The target is a predicted Fe-Mo cluster-binding protein of the NifX family, from Eubacteriales; the sequence shown may be just one domain of it.

Target sequence: MDDGFKIAVASSDGVVINKHFGKSRVFRIYSVDEDERVHFEEVRHVTPVCEGGEHDEDRLDQNLQELSDCRYLLVARIGSEAYLRAEHYGIESYELPGLIDESIDRLIKFIKIQNLFTKKG

The binder is a nanobody, starting from this sequence: QVQLVESGGGLVQAGGSLRLSCAASGSIFEIIILGWYRQAPGKQRELVAVIDNNEEEAYADSVEGRSTISSDNAKNTVYLQLSSLKPEDTAVYYCNAFMSSVQGRYRIRDYWGQGTQVTVSS

Co-folded model of the target and the binder:
Amino acid sequence: MDDGFKIAVASSDGVVINKHFGKSRVFRIYSVDEDERVHFEEVRHVTPVCEGGEHDEDRLDQNLQELSDCRYLLVARIGSEAYLRAEHYGIESYELPGLIDESIDRLIKFIKIQNLFTKKG
Amino acid sequence: QVQLVESGGGLVQAGGSLRLSCAASGSIFEIIILGWYRQAPGKQRELVAVIDNNEEEAYADSVEGRSTISSDNAKNTVYLQLSSLKPEDTAVYYCNAFMSSVQGRYRIRDYWGQGTQVTVSS
């Protein structure tokens, strides 16, 4: 890997990825270094996009901008509109509910495999 | 759920060839990546070969030139042809699949088979 990267995780308890993107009040930030070591960095607090059952496009953009230093976003659920908007900010979103450690490892494996194909180009 | 079943392993003489198969069944969505991994006794599981849904292939250095991965999408099956086998190719070979739902590529899961033993005698 050329550089390290950051992963934003929608978790209410720091153990499992359990939150819908639009209902999350916090995102936990992890970094992955060049040796694929994972480190917890910080918690970021946001106002939920989908408060009261409606989403606000300005709030969606504000929350994604708060995460724009992250390459990946792991959530329990994300709608297609939010997914596509996150791609505009350079954020690849994945629904990988379950233990944070296991879901991050699965993401890293998936990324490494995809990189093999671009390397062969 | 999804089940991956490997077959085609066995005992083979050095210099010989084997063809491994992995068939996916169950509640199959879109298969994104199919691959073969292997684990020799006392070693970590390592990548052997992968193929994506555009039929692009990638190989580990240790088997490049001696292996061919291919897929039959109509049967949800991936094949690994191994040739010029060496004793150090002795391992349990595992099939792995990454799948996504038809509604979104961001909904991915991976699955593993039970493995098939390949033993290469000198």

The site combines a helical stretch of the target, running from Arg106 to Phe117, with a neighbouring patch that includes Tyr83 and strand residues Tyr94 and Glu95. The nanobody meets it with all three CDR loops and some framework residues. Numbering is sequential along each chain and follows no antibody scheme.

None of these binders has been made or assayed, so every structure and outcome is computed. Each mutant is built from, and compared with, the best design so far, called the reference.

## Ile108 to Gln

What happens when the binder's Ile108, in CDR3, becomes Gln? The mutant is predicted to bind worse. Isoleucine rests against the target's Tyr94, Leu96 and Phe110, whereas with glutamine the model cannot place the binder reliably. A polar amide probably suits these greasy neighbours poorly. Ile108 stays.

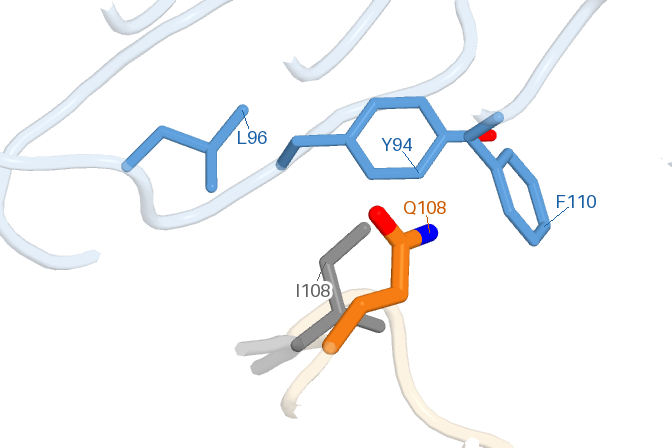
Ile108 to Gln near the target's Tyr94, Leu96 and Phe110, with the old side chain gray, the new one orange and target residues blue. In every panel, a dashed line is a polar contact in that particular model; the description keeps to bonds found in a majority of the models.

## Asp52 to Asn

How does Asp52 to Asn, in the binder's CDR2, fare? Computed binding goes up. Both side chains touch the target's Phe117, while framework Trp112 loses contact with target Lys109. The likely gain is the removal of a negative charge beside an aromatic ring. This mutant becomes the reference.

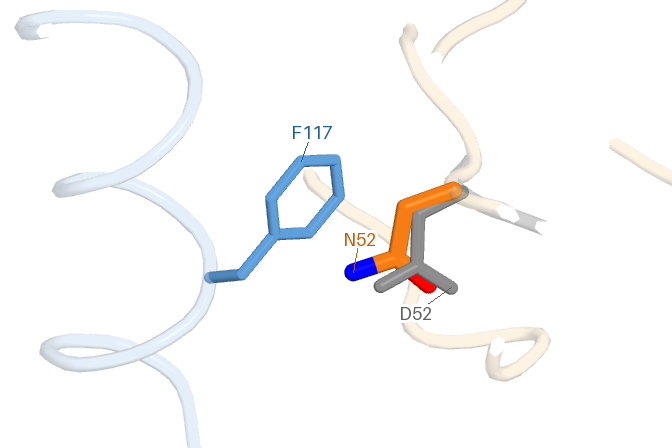
Asp52 to Asn beside the target's Phe117.

## Ile108 to Asn

What does Ile108 to Asn do in the binder? It underperforms in silico. Isoleucine's contacts with the target's Tyr94 and Phe110 give way to an uncertain binding mode. Like glutamine, this shorter amide seems a poor substitute for hydrocarbon, and it is dropped.

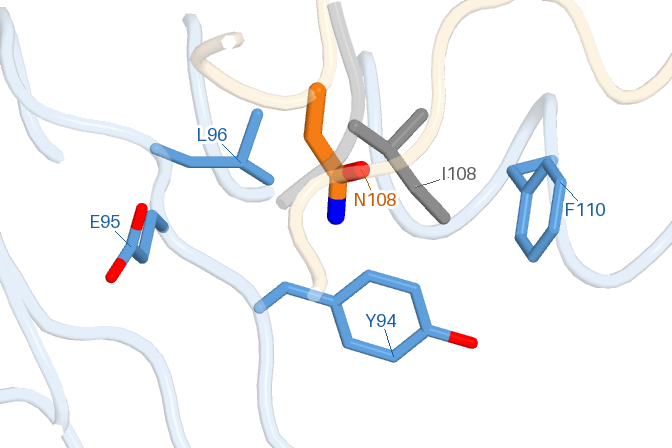
Ile108 to Asn with the target's Tyr94, Glu95, Leu96 and Phe110.

## Arg107 to Ile

Does it matter if the binder's Arg107, in CDR3, becomes Ile? Predicted binding hardly changes. Arginine forms a salt bridge with the target's Glu95 but also sits near its positively charged Arg77; isoleucine merely grazes Glu95. Losing an attraction and a repulsion together may even out. The reference keeps Arg107.

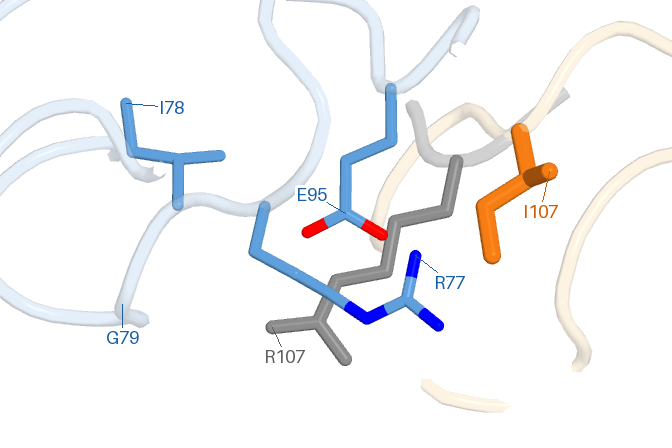
Arg107 to Ile near the target's Arg77, Ile78 and Glu95.

## Glu56 to Arg

What follows from reversing a charge in CDR2 with Glu56 to Arg? The mutant performs about the same in silico. Arginine keeps glutamate's contact with the target's Phe117 and adds a hydrogen bond to that residue's backbone. Such a bond may gain little over the bonds to water that it replaces. Glu56 remains.

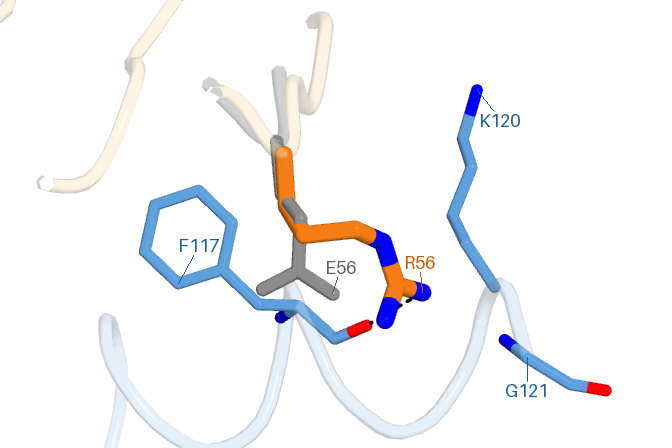
Glu56 to Arg near the target's Phe117, Lys120 and Gly121.

## Glu56 to Leu

And if the binder's Glu56 becomes Leu? Computed binding again holds level. Leucine lies against the target's Phe117, as glutamate does. With negative, positive and nonpolar side chains faring alike, this position appears tolerant. The reference is unchanged.

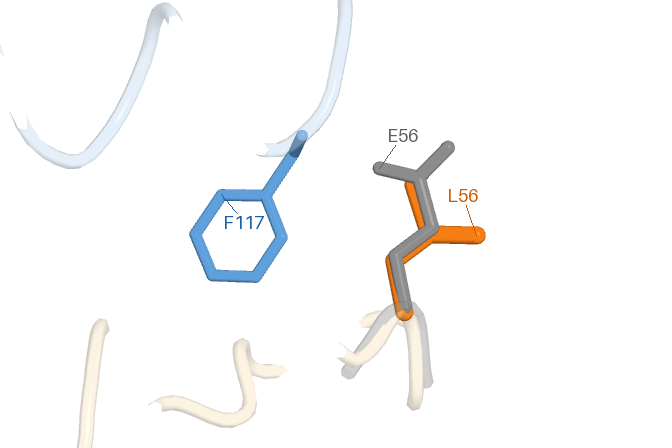
Glu56 to Leu beside the target's Phe117.

## Asn52 to Leu

How does the binder respond to Asn52 to Leu? It is about as likely to bind, by the model. Leucine preserves the contact with target Phe117. Elsewhere, binder Phe98 reaches target Arg106, binder Ile108 reaches target Leu96, and binder Arg105 forms a salt bridge with target Glu87, all without net benefit. Asn52 stays, though a neutral side chain of this size seems to serve whether polar or not.

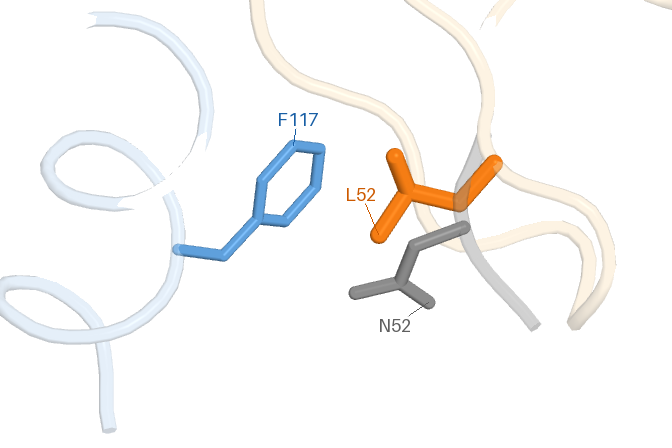
Asn52 to Leu beside the target's Phe117.

## Tyr106 to Met

What is the effect of Tyr106 to Met in the binder's CDR3? Predicted binding is essentially unchanged. Tyrosine's contact with the target's Tyr83 disappears, but the backbone-to-backbone hydrogen bond with target Glu95 survives. The main chain may matter more here than the ring. Tyr106 is retained.

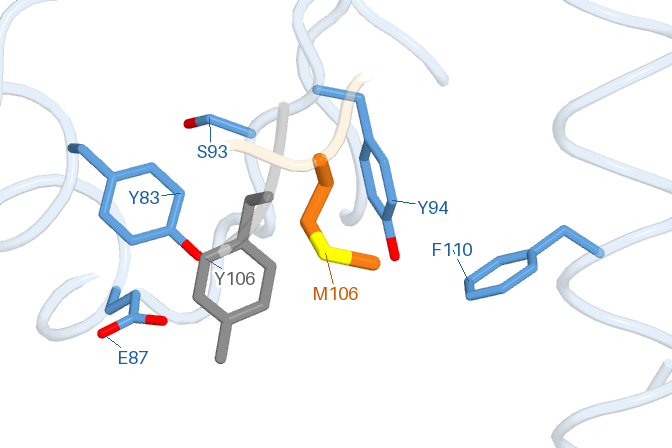
Tyr106 to Met near the target's Tyr83, Glu87, Ser93 and Tyr94.

## Asn52 to Phe

What about Asn52 to Phe in the binder? This mutant is predicted to bind far worse. Asparagine sits against the target's Phe117, but with phenylalanine no dependable arrangement of the complex emerges. Since leucine is tolerated, the trouble is probably the bulk and rigidity of the ring. The mutation is discarded.

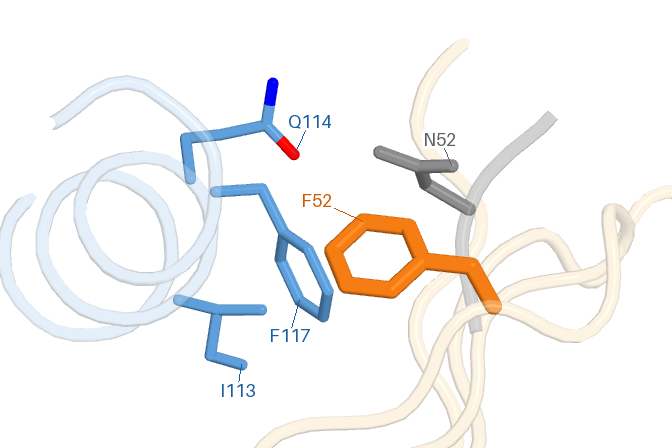
Asn52 to Phe near the target's Ile113, Gln114 and Phe117.

## Ile108 to Lys

Where does Ile108 to Lys leave the binder? Computed binding goes down sharply. Isoleucine nestles against the target's Tyr94 and Phe110, while the lysine mutant has no trustworthy modelled position. Burying a charge among these rings would plausibly cost even more than burying an amide. The reference keeps Ile108.

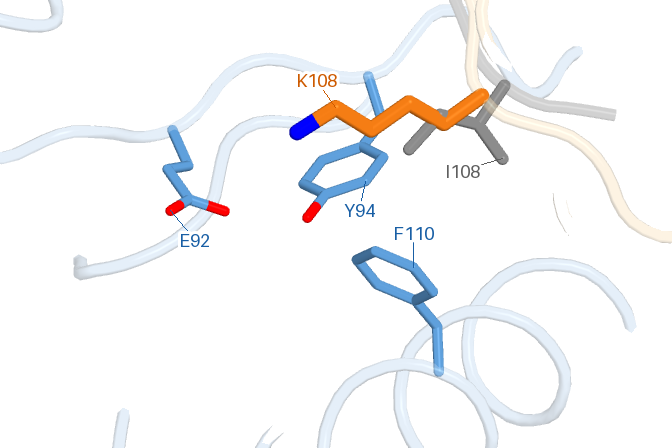
Ile108 to Lys near the target's Glu92, Tyr94 and Phe110.

## Arg107 to Leu

How does Arg107 to Leu in the binder compare? It makes no clear difference in silico. Leucine only brushes the target's Glu95 and Pro97, giving up both the salt bridge to Glu95 and the closeness to target Arg77, while binder Arg105 gains contact with target Tyr83. As with isoleucine, the salt bridge looks dispensable. Arg107 is still carried forward.

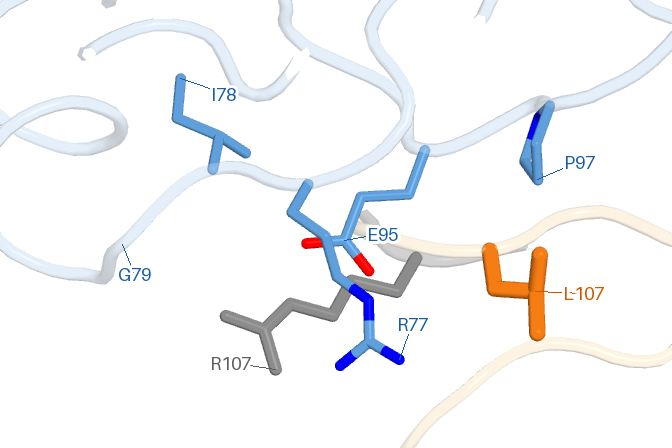
Arg107 to Leu near the target's Arg77, Glu95 and Pro97.

## Asp110 to Glu

What does an extra methylene do when the binder's Asp110, in CDR3, becomes Glu? The mutation is predicted to stabilize the complex. Aspartate forms salt bridges with the target's Arg106 and Lys109; glutamate keeps only the one to Lys109 but also lies along that side chain. Binder Arg109 gains a hydrogen bond to the backbone of target Glu95, and binder Ile108 loses touch with target Tyr94. The longer reach may allow a more comfortable pairing with the lysine. Glu110 joins the reference.

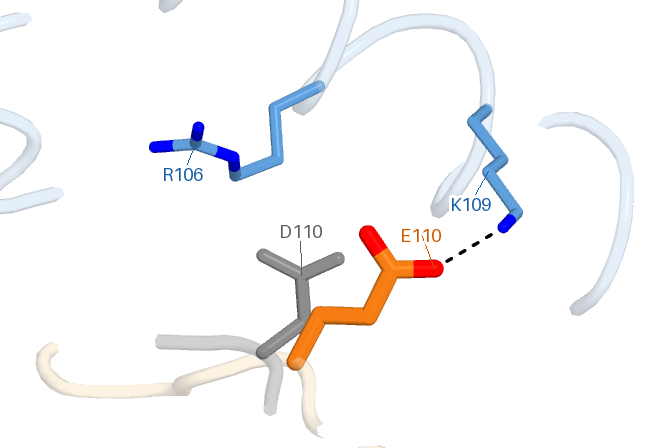
Asp110 to Glu beside the target's Arg106 and Lys109.

## Arg105 to Pro

What comes of Arg105 to Pro in the binder's CDR3? The mutant outperforms the reference in silico. Arginine only skims the target's Tyr83 and Tyr94, whereas proline settles against its Ile78, Tyr83, Ser93 and Glu95.

The loop also rearranges. Binder Tyr106 gives up its packing with target Ile78, Tyr83 and Glu95, meets target Tyr94, and adds a backbone-to-backbone hydrogen bond with target Ser93. Binder Ile108 regains target Tyr94. Proline restricts the backbone and may hold CDR3 in a shape that fits the target's strand. This is the new reference.

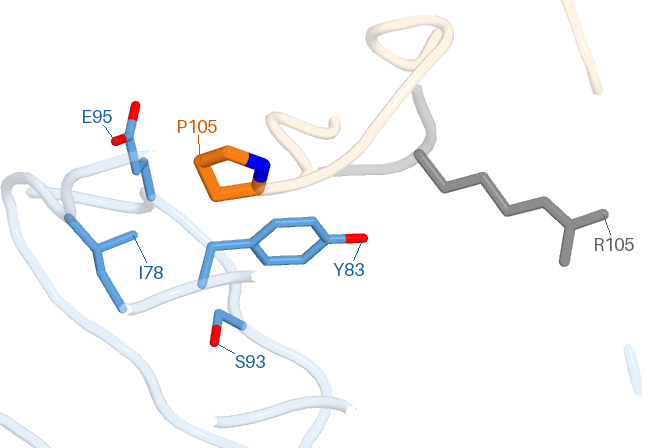
Arg105 to Pro with the target's Ile78, Tyr83, Ser93 and Glu95, the old binder laid onto the new pose.

## Glu110 to Tyr

What happens if the binder's Glu110 becomes Tyr? The mutant is much less likely to bind, by the model. Tyrosine touches the target's Arg106 and Lys109 but cannot reproduce glutamate's salt bridge to Lys109, and framework Tyr37 loses that lysine too. This positive patch apparently needs an opposite charge. Glu110 stays.

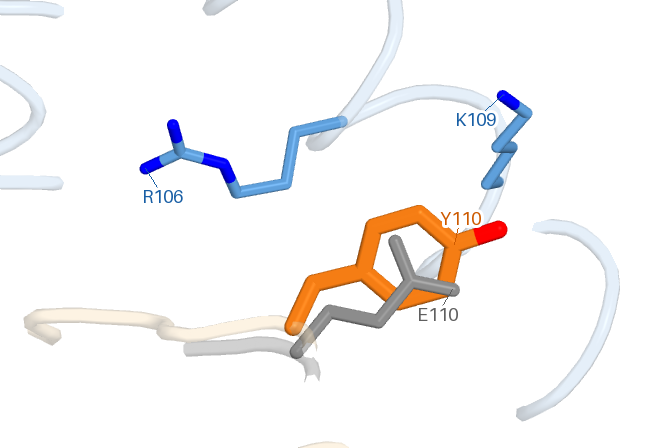
Glu110 to Tyr beside the target's Arg106 and Lys109.

## Val50 to Arg

How does Val50 to Arg, in the binder's CDR2, turn out? It is predicted to destabilize the complex severely. Arginine contacts the target's Ile113 and Phe117 just as valine does, but likely forces a long, charged group into a nonpolar spot. Binder Tyr37 loses target Lys109, and new contacts from binder Gly104 to target Tyr83 and from binder Ile108 to target Leu107 do not compensate. Val50 is kept.

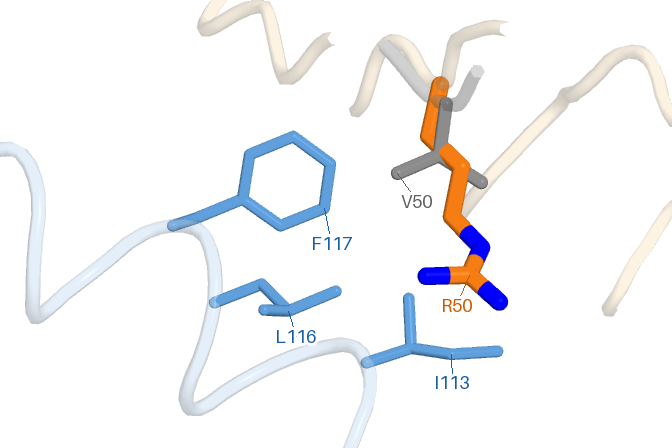
Val50 to Arg near the target's Ile113, Leu116 and Phe117.

## Glu110 to Trp

And with Glu110 to Trp in the binder? Computed binding falls steeply. Tryptophan leans on the target's Arg106 and Lys109, but the salt bridge is gone. Binder Ile33 also parts from target Phe110, and binder Tyr37 from target Lys109. As with tyrosine, lost charge and added bulk could both contribute. The reference is unchanged.

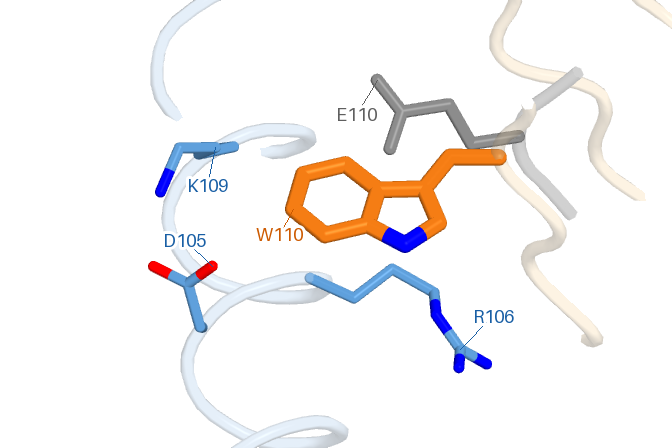
Glu110 to Trp near the target's Asp105, Arg106 and Lys109.

## Ile108 to Leu

What does moving a methyl branch do, with Ile108 to Leu in the binder? The mutant is predicted to bind better. Leucine keeps isoleucine's contacts with the target's Tyr94, Arg106 and Phe110, drops the one with Leu96, and adds a hydrogen bond from its backbone to that arginine. Binder Glu110 now touches target Arg106 as well. Unlike the polar replacements, leucine preserves the hydrophobic character, and its shape may let the loop sit better. Leu108 enters the reference.

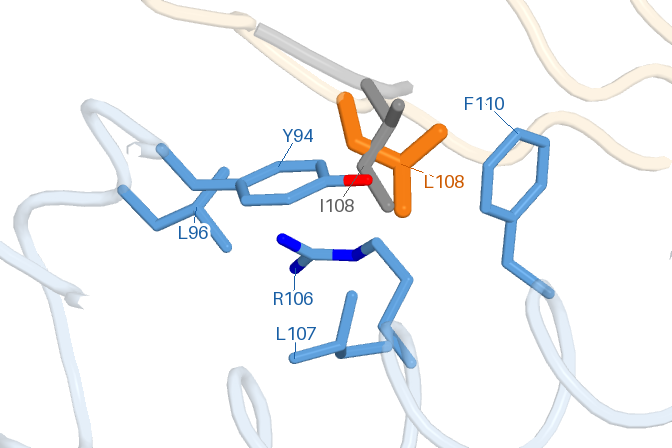
Ile108 to Leu among the target's Tyr94, Leu96, Arg106, Leu107 and Phe110.

## Gly104 to Arg

What results from Gly104 to Arg in the binder's CDR3? It underperforms in silico. Glycine lightly touches the target's Tyr83, while arginine finds no lasting partner. Neighbouring Pro105 loses target Ile78, Ser93 and Glu95, although binder Tyr106 picks up target Ile78 and Ser80, and binder Phe98 reaches target Arg106. Glycine may permit the turn that seats the proline, and it stays.

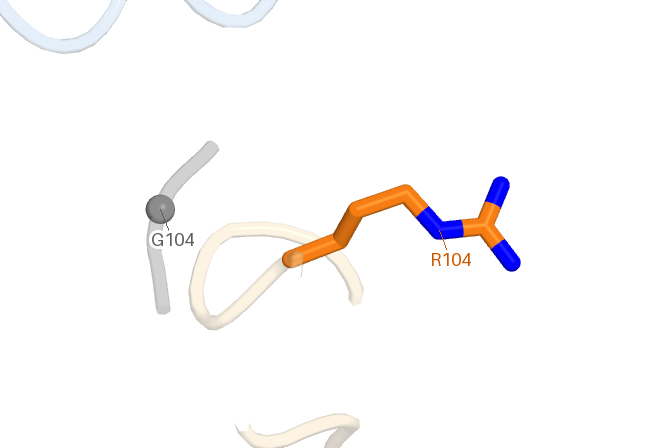
Gly104 to Arg, with the old binder laid onto the new pose and no target residue close enough to be drawn.

## The resulting design

The best design carries Asp52 to Asn, Arg105 to Pro, Ile108 to Leu and Asp110 to Glu. It is predicted to bind far better than the starting nanobody, and its interface is modelled with confidence.

Final sequence: QVQLVESGGGLVQAGGSLRLSCAASGSIFEIIILGWYRQAPGKQRELVAVINNNEEEAYADSVEGRSTISSDNAKNTVYLQLSSLKPEDTAVYYCNAFMSSVQGPYRLREYWGQGTQVTVSS

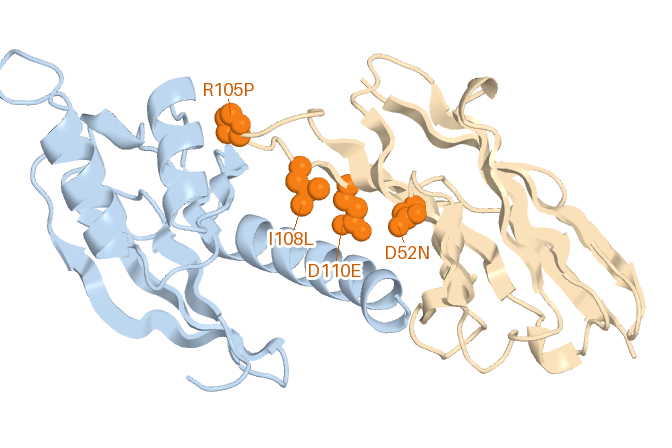
The whole final complex, with the target pale blue, the binder pale orange and side chains that differ from the start as orange spheres.

## What this target wants

The predictions favor nonpolar cover for the target's Phe110, Ile113, Leu116 and Phe117, supplied by binder Ile32, Ile33, Val50, Ala58 and Phe98, though of these only Val50 is probed by mutation. Beside target Phe117, binder position 52 does best with a neutral, medium-sized residue such as Asn or Leu.

In CDR3, they favor Gly104 followed by Pro105, with the backbone of binder residue 106 bonded to target Ser93 and Glu95. Binder position 108 calls for an aliphatic side chain against target Tyr94 and Phe110, preferably Leu, and binder position 110 for an acid facing target Lys109, preferably Glu. The substitutions tried at binder positions 56, 106 and 107 make little predicted difference.

The changes to avoid in the binder, by the model, are polar or charged side chains at 108, aromatic rings at 52 and 110, and arginine at 50 or 104.